The target is a DUF5998 family protein from Arcanobacterium.

Target sequence: MIDFSEVACAMRSIGAHGAALIDDVSAAVGTEEITAYFARPETAFDDDAVYERAVVFVLTTTRLVVLFSDISHDFTAKGELVSDIQVISLAQVREHHVIRRRAVDGDQFGQLNSAVLRLRWGGAWSTEILPSMCEDPSCTLDHGFIGMITNDDFQIFTERFADASYFEPTLAFMGQLEAALGAVGER

Starting minibinder sequence: MNESRDQRIRRVHRAYRRALRRRLRAAGITDREASGDNADLFYEAAAEVQARFPDVRLFVIPPPPRPR

A model of the two together, with the target as the first chain:
Amino acid sequence: MIDFSEVACAMRSIGAHGAALIDDVSAAVGTEEITAYFARPETAFDDDAVYERAVVFVLTTTRLVVLFSDISHDFTAKGELVSDIQVISLAQVREHHVIRRRAVDGDQFGQLNSAVLRLRWGGAWSTEILPSMCEDPSCTLDHGFIGMITNDDFQIFTERFADASYFEPTLAFMGQLEAALGAVGER
Amino acid sequence: MNESRDQRIRRVHRAYRRALRRRLRAAGITDREASGDNADLFYEAAAEVQARFPDVRLFVIPPPPRPR
Repeated sequence: MIDFSEVACAMRSIGAHGAALIDDVSAAVGTEEITAYFARPETAFDDDAVYERAVVFVLTTTRLVVLFSDISHDFTAKGELVSDIQVISLAQVREHHVIRRRAVDGDQFGQLNSAVLRLRWGGAWSTEILPSMCEDPSCTLDHGFIGMITNDDFQIFTERFADASYFEPTLAFMGQLEAALGAVGER
Repeated sequence: MNESRDQRIRRVHRAYRRALRRRLRAAGITDREASGDNADLFYEAAAEVQARFPDVRLFVIPPPPRPR
């Protein structure tokens, strides 16, 4: 039995950005029993920029709650802390697959080097249509749009050396999620 | 990398907006002036981004031409 205070503690450990979003994650989890969680800071790359974000995963009896957060400057020069939460029903996951890569070199034969778990739900492809330029609410002109077609999916990925102290906790969470997905399939 | 569909869409959208803004700036065209008269810049920006993100299919809906 995991109390939400454990998740909150892990989020505070990420720093002010994690601490500020605790209520958002709490609301998304609701009253369901938490079976596993994982939280870490993560460095992300976006073209010419390197930025920090928070990643929080919470597994409940029926759902996977995923938070990605960062500072966005889309609407203000000083930026805004963005809370991007997705709630995935485990019963709606149509497939998942796991790739594990292991060493074959000498004394380390069979040692796990990396793992990826990818989930898919909904249709194979779906379309998002977004404005081509930053919208000014007072602007009435059509500035065009860009459409994007891609899969509904989610990926957890970890590498032994690149993720250092986060490698084992990520693997532990992946194992719990795999088990939960397997249990749903048996019902 | 840990990533969802929504995070992928955000990355690609930002890359496209940056590529488009760079082209408009180089042509001396402001955001308010940009229109279907400049559609080639929109398509060029999308082509650049399409090459970098083959797992997302991009298509442009250009703005209408400037009113007379």

Every structure and outcome here is a computed prediction, and none has been measured in a laboratory.

## Step 1: N2D/D31N

Does N2D/D31N improve complementarity with the target? No, predicted binding is about the same as for the parent, meaning the best design so far, and neither mutation is kept. The binder's loop residue Asn2 hydrogen bonds to target Glu42, whereas Asp2 brings a like charge near it, though the bonds involving backbone survive. In another binder loop, Asn31 touches target Met133 and His143 just as Asp31 does.

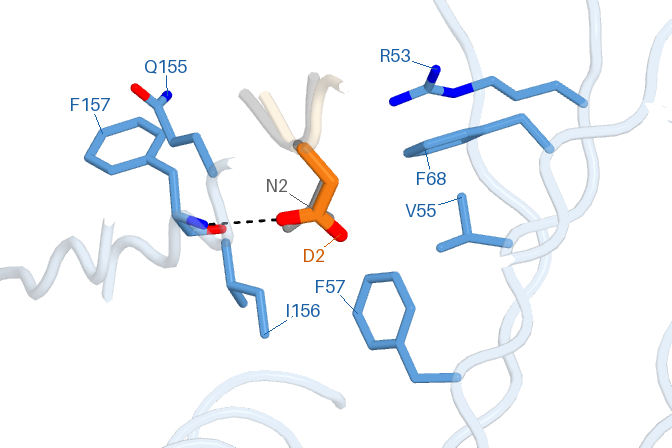
N2D near target Arg53, Phe68 and Phe157, with the old side chain gray, the new one orange and target residues blue. Here and below, any dashes link polar atoms that lie close in one sampled model; the text goes by what most predictions agree on, which may be fewer bonds.

## Step 2: A15E/L58D

Is the A15E/L58D variant a stronger binder than the parent, or a weaker one? It is predicted to be far weaker, with no reliable bound structure. In the parent, first-helix Ala15 only grazes target Asp47, while strand residue Leu58 rests against target Ile146 and Met148. A charge on that hydrophobic patch is probably costly, although Glu15 could also repel Asp47.

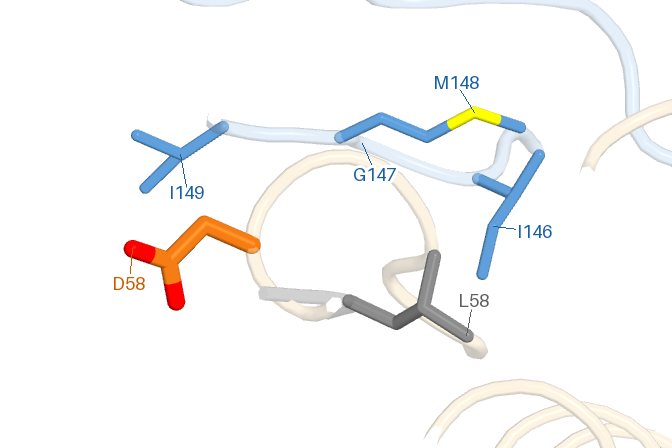
L58D overlaid on the parent's pose, beside target Ile146 and Met148.

## Step 3: Q7R

Does Q7R make this a better binder? No, the prediction is for a worse one. Gln7, in the binder's first helix, hydrogen bonds to target Arg53 and Asp84 and lies against Phe68. Arg7 trades these for a salt bridge to target Asp70 and puts its positive charge near Arg53. A site with both charges seems to suit a neutral amide, which can donate and accept hydrogen bonds.

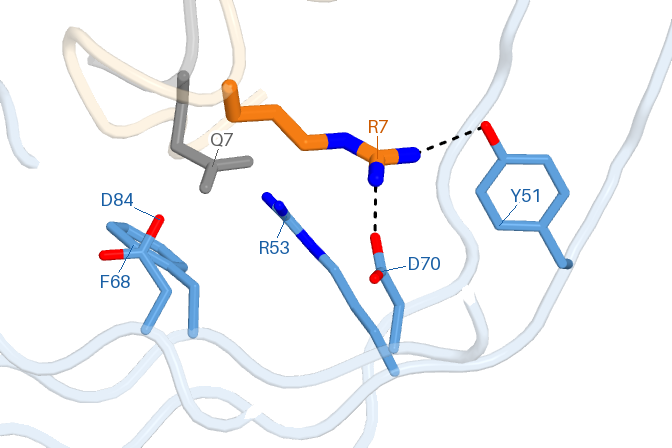
Q7R among target Arg53, Phe68, Asp70 and Asp84.

## Step 4: R57L

How does R57L compare with the parent in affinity? It is predicted to outperform the parent, and it takes over that role. Both versions of this binder strand residue pair with target Ile149 through the backbone and pack against it, so the local contacts do not explain the gain. An uncharged side chain may simply suit this hydrophobic neighbor better. Elsewhere, binder Arg18 gains a salt bridge to target Asp46.

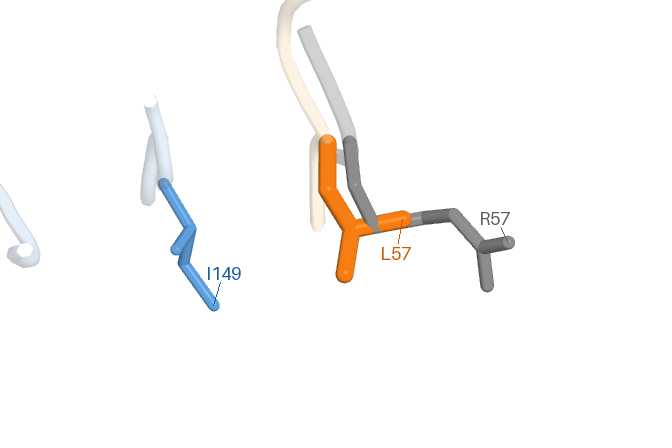
R57L next to target Ile149.

## Step 5: R52K/D55S

Where does R52K/D55S land relative to the parent? Above it in predicted binding, so both mutations carry forward. In the binder's second helix, Lys52 preserves the salt bridge from Arg52 to target Asp47. In the following loop, Ser55 preserves a backbone hydrogen bond to target Thr150. These unchanged contacts leave the gain unexplained, though removing an acid near an acidic target might help.

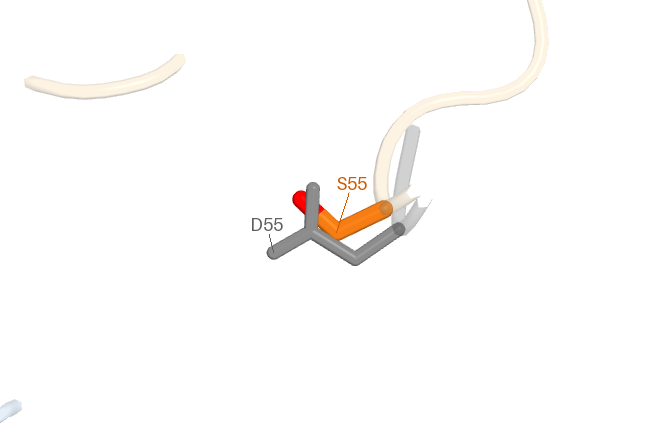
D55S, with no target residue close enough to be drawn.

## Step 6: R18L/D31N

What is the expected outcome of R18L/D31N? Probably diminished binding, and the parent stays. Arg18, in the binder's first helix, forms a salt bridge with target Asp46, while Leu18 merely brushes Asp47. Binder Asn31 removes a like charge near target Glu135 and makes a backbone hydrogen bond to His143. Those look like benefits, so the lost salt bridge is the likelier cause, though neither mutation is tested alone.

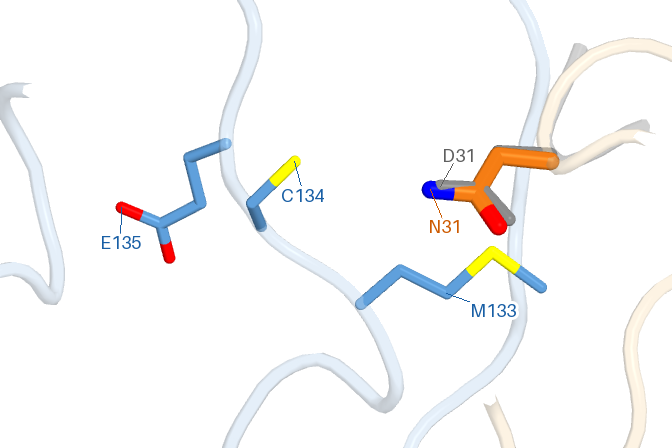
D31N beside target Met133, Cys134 and Glu135.

## Step 7: R11Y/V12T

Does R11Y/V12T improve the fit to the target? Yes, predicted binding improves, and this variant becomes the parent. In the binder's first helix, Arg11 only leans on target Asp46, but Tyr11 hydrogen bonds to both Arg53 and Asp70. Its hydroxyl can donate and accept, which suits these opposite charges. Binder Thr12, similar in shape to valine, keeps the contact with target Met148. Tyrosine offers the clearer explanation, but the gain belongs to the pair.

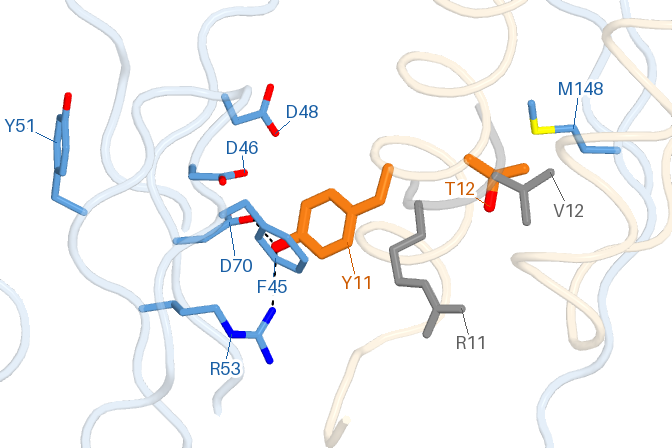
R11Y/V12T with target Asp46, Arg53, Asp70 and Met148.

## Step 8: Y11R/Y16Q

Which better describes Y11R/Y16Q, stronger than the parent or weaker? Much weaker in the prediction, which finds no dependable binding arrangement. The variant gives up binder Tyr11 and also Tyr16, which hydrogen bonds to target Ser132 and packs against it and Ile146. Earlier designs dock with Arg11, so losing the ring at position 16, further along the same helix, probably contributes.

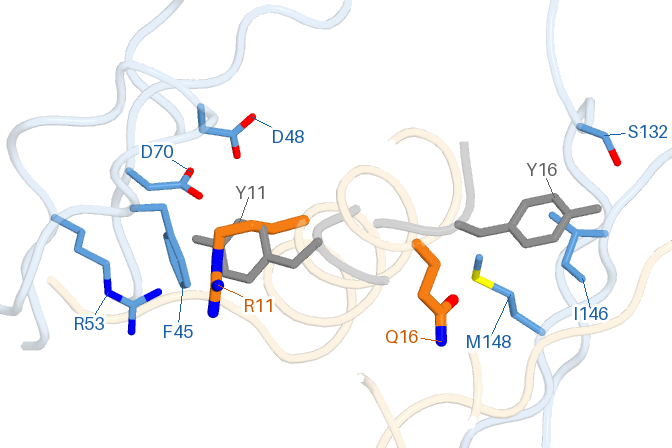
Y11R/Y16Q overlaid on the parent's pose, with target Arg53, Asp70, Ser132 and Ile146.

## Step 9: D6R/L20Y

Is the binder any better with D6R/L20Y? No, it is predicted to be far worse. Early in its first helix, Arg6 turns a repulsion with target Asp84 into a salt bridge, yet neighboring Gln7 loses its bond to target Arg53. Later in the helix, Leu20 touches target Ser132 and Met133, while the bulkier Tyr20 touches only Ser132. Either mutation could be responsible, and a new salt bridge evidently guarantees little.

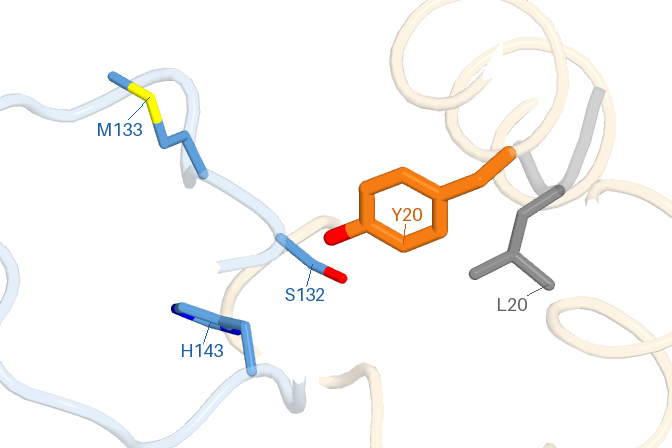
L20Y near target Ser132, Met133 and His143.

## Step 10: Q7K/R10Y

How does the affinity of Q7K/R10Y measure up to the parent's? It is predicted to fall far short. Binder Lys7 forms a salt bridge with target Asp70 but gives up the hydrogen bond to Arg53, much as Arg7 does. Binder Tyr10 loses the salt bridge from Arg10 to Asp70 and hardly reaches target Asp74. Binder Tyr11 also lets go of Arg53, suggesting that this polar network works as a unit.

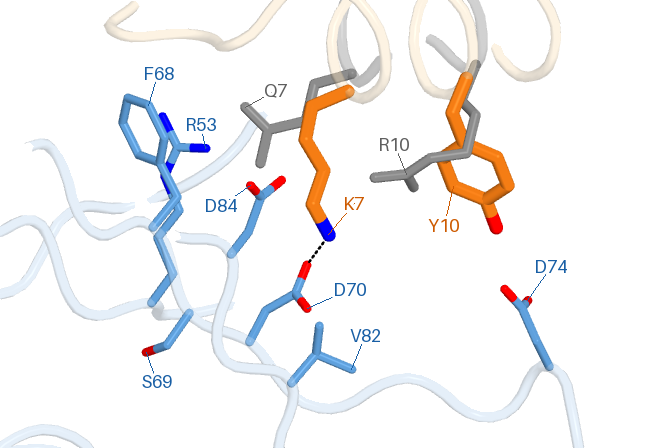
Q7K/R10Y with target Arg53, Asp70 and Asp74.

## Step 11: Q7M/I61F

Where does Q7M/I61F stand against the parent? Far below it in modelled binding. Binder Met7 lies against target Phe68 but lacks the amide that bonds to Arg53. On the binder's strand, Phe61 retains backbone pairing and packing with target Phe145, yet loses the contact Ile61 makes with Ile129. Both may matter, and the result again fits a preference for glutamine at position 7.

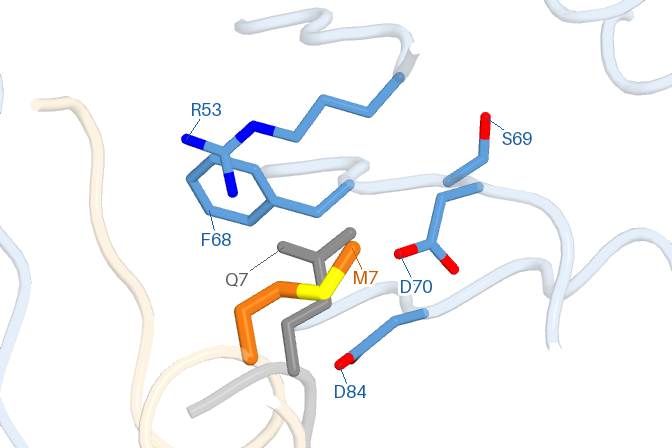
Q7M among target Arg53, Phe68 and Asp70.

## Step 12: L57H

What should we expect from L57H? Probably unchanged binding, so leucine stays. Binder His57 makes the same backbone hydrogen bond and packing contact with target Ile149. Histidine is polar but usually uncharged, so the earlier gain here may owe more to removing arginine than to adding leucine.

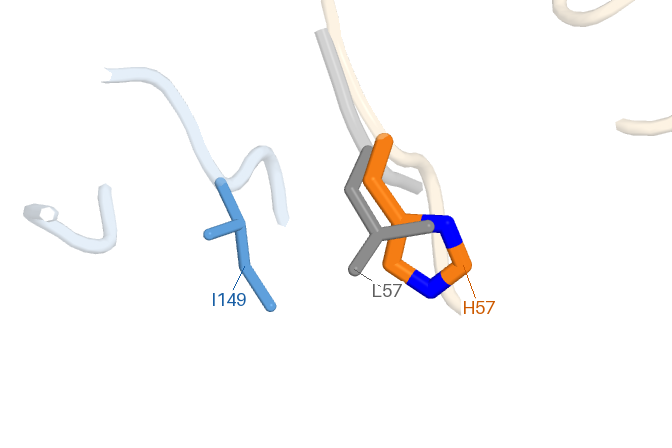
L57H next to target Ile149.

## Step 13: R5A/L57I

Does R5A/L57I improve complementarity? No, predicted binding is essentially level, and the parent is retained. Arg5, at the start of the binder's first helix, hydrogen bonds to target Ser126 and Thr150 and forms a salt bridge with Glu128. Ala5 has only a backbone bond to target Asp153. Binder Ile57 keeps its backbone pairing with target Ile149 but loses the packing. New contacts from the binder's first three residues may compensate, or these exposed polar bonds may be worth little.

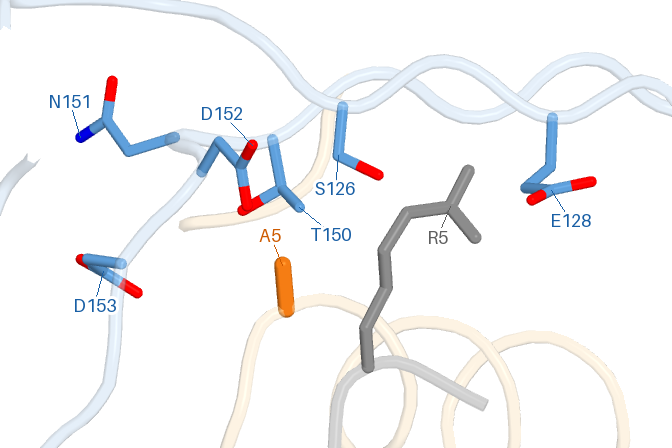
R5A with target Ser126, Glu128, Thr150 and Asp153.

## Step 14: L58V/F59M

Is L58V/F59M the stronger binder or the weaker? The weaker, according to the prediction. On the binder's strand, the shorter Val58 still touches target Ile146 but no longer Met148. Binder Met59 keeps the backbone bond to target Gly147 and contact with Ile149, but loses the packing Phe59 makes against Thr127 and Gly147. Hydrophobic character alone seems insufficient, since these side chains cover less of the target.

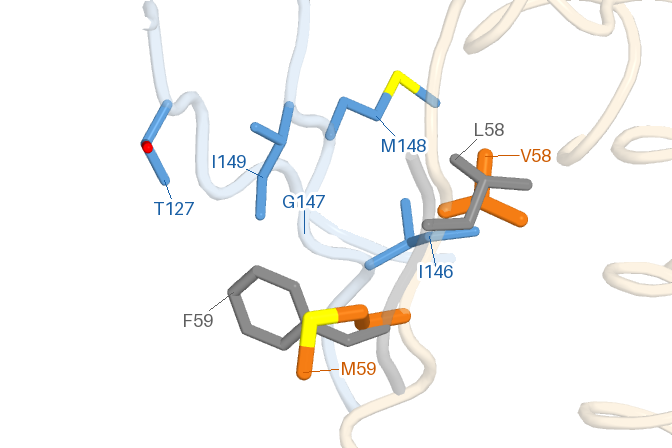
L58V/F59M against target Thr127, Ile146, Met148 and Ile149.

## Step 15: Y11R/H13Y

Does Y11R/H13Y yield a better binder? No, a much worse one is predicted. Binder Arg11 makes only glancing contact, forfeiting the bonds from Tyr11 to target Arg53 and Asp70. In the same helix, Tyr13 keeps the contacts His13 has with target Leu130, Pro131 and Met148, and adds Ile146. The visible loss is at position 11, although the larger ring at 13 may also carry a cost.

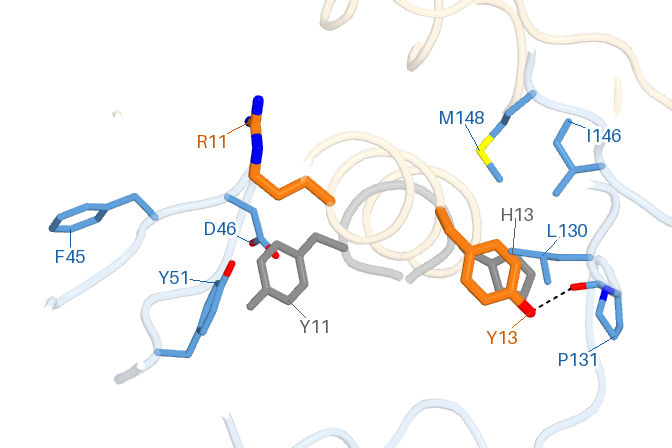
Y11R/H13Y with target Asp46, Tyr51, Leu130, Pro131 and Met148.

## Step 16: S4H/L20K

How does S4H/L20K compare with the parent? Its predicted affinity is far lower. In the binder's opening loop, His4 matches Ser4 in touching target Phe68 and hydrogen bonding to Asp84. Binder Lys20 replaces leucine's packing on target Ser132 and Met133 with hydrogen bonds to their backbone, and binder Tyr16 loses its hold on Ser132. Disrupted packing here is the more plausible cause, in keeping with the variant carrying Tyr20.

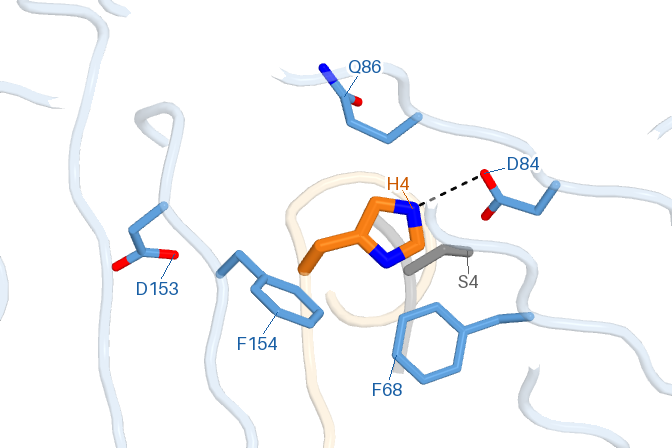
S4H near target Phe68 and Asp84.

## What the target wants

The best design comes from step 7 and carries R11Y/V12T/R52K/D55S/R57L. It is predicted to bind far better than the starting design, with a confidently modelled interface.

Final sequence: MNESRDQRIRYTHRAYRRALRRRLRAAGITDREASGDNADLFYEAAAEVQAKFPSVLLFVIPPPPRPR

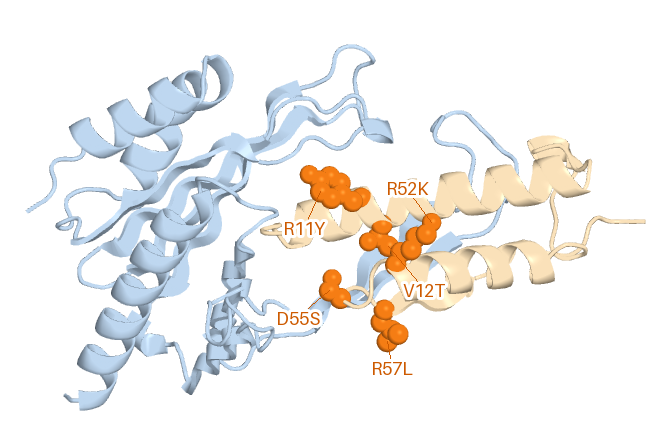
The final complex, with the target pale blue, the binder pale orange and the side chains that differ from the start as orange spheres.

The predictions favor a binder strand that pairs with target Phe145, Gly147 and Ile149, with Leu58, Phe59 and Ile61 covering the neighboring hydrophobic surface. Position 57 is more tolerant, with leucine and histidine both preferred to arginine.

On the binder's first helix, they favor neutral hydrogen-bonding side chains, Gln7 and Tyr11, facing the mixed charges of target Arg53 and Asp70, with Arg10 pairing with Asp70. Further along, they favor keeping His13 against target Leu130 and Met148, and Tyr16 and Leu20 against the loop holding Ser132 and Met133. Most of these preferences rest on paired mutations, so individual contributions remain uncertain.

The modelled results argue against a positive charge at binder position 7, a charged or smaller side chain at 58, and lysine or tyrosine at 20. Variants that gain a salt bridge while losing established packing or hydrogen bonds repeatedly fare worse in the predictions.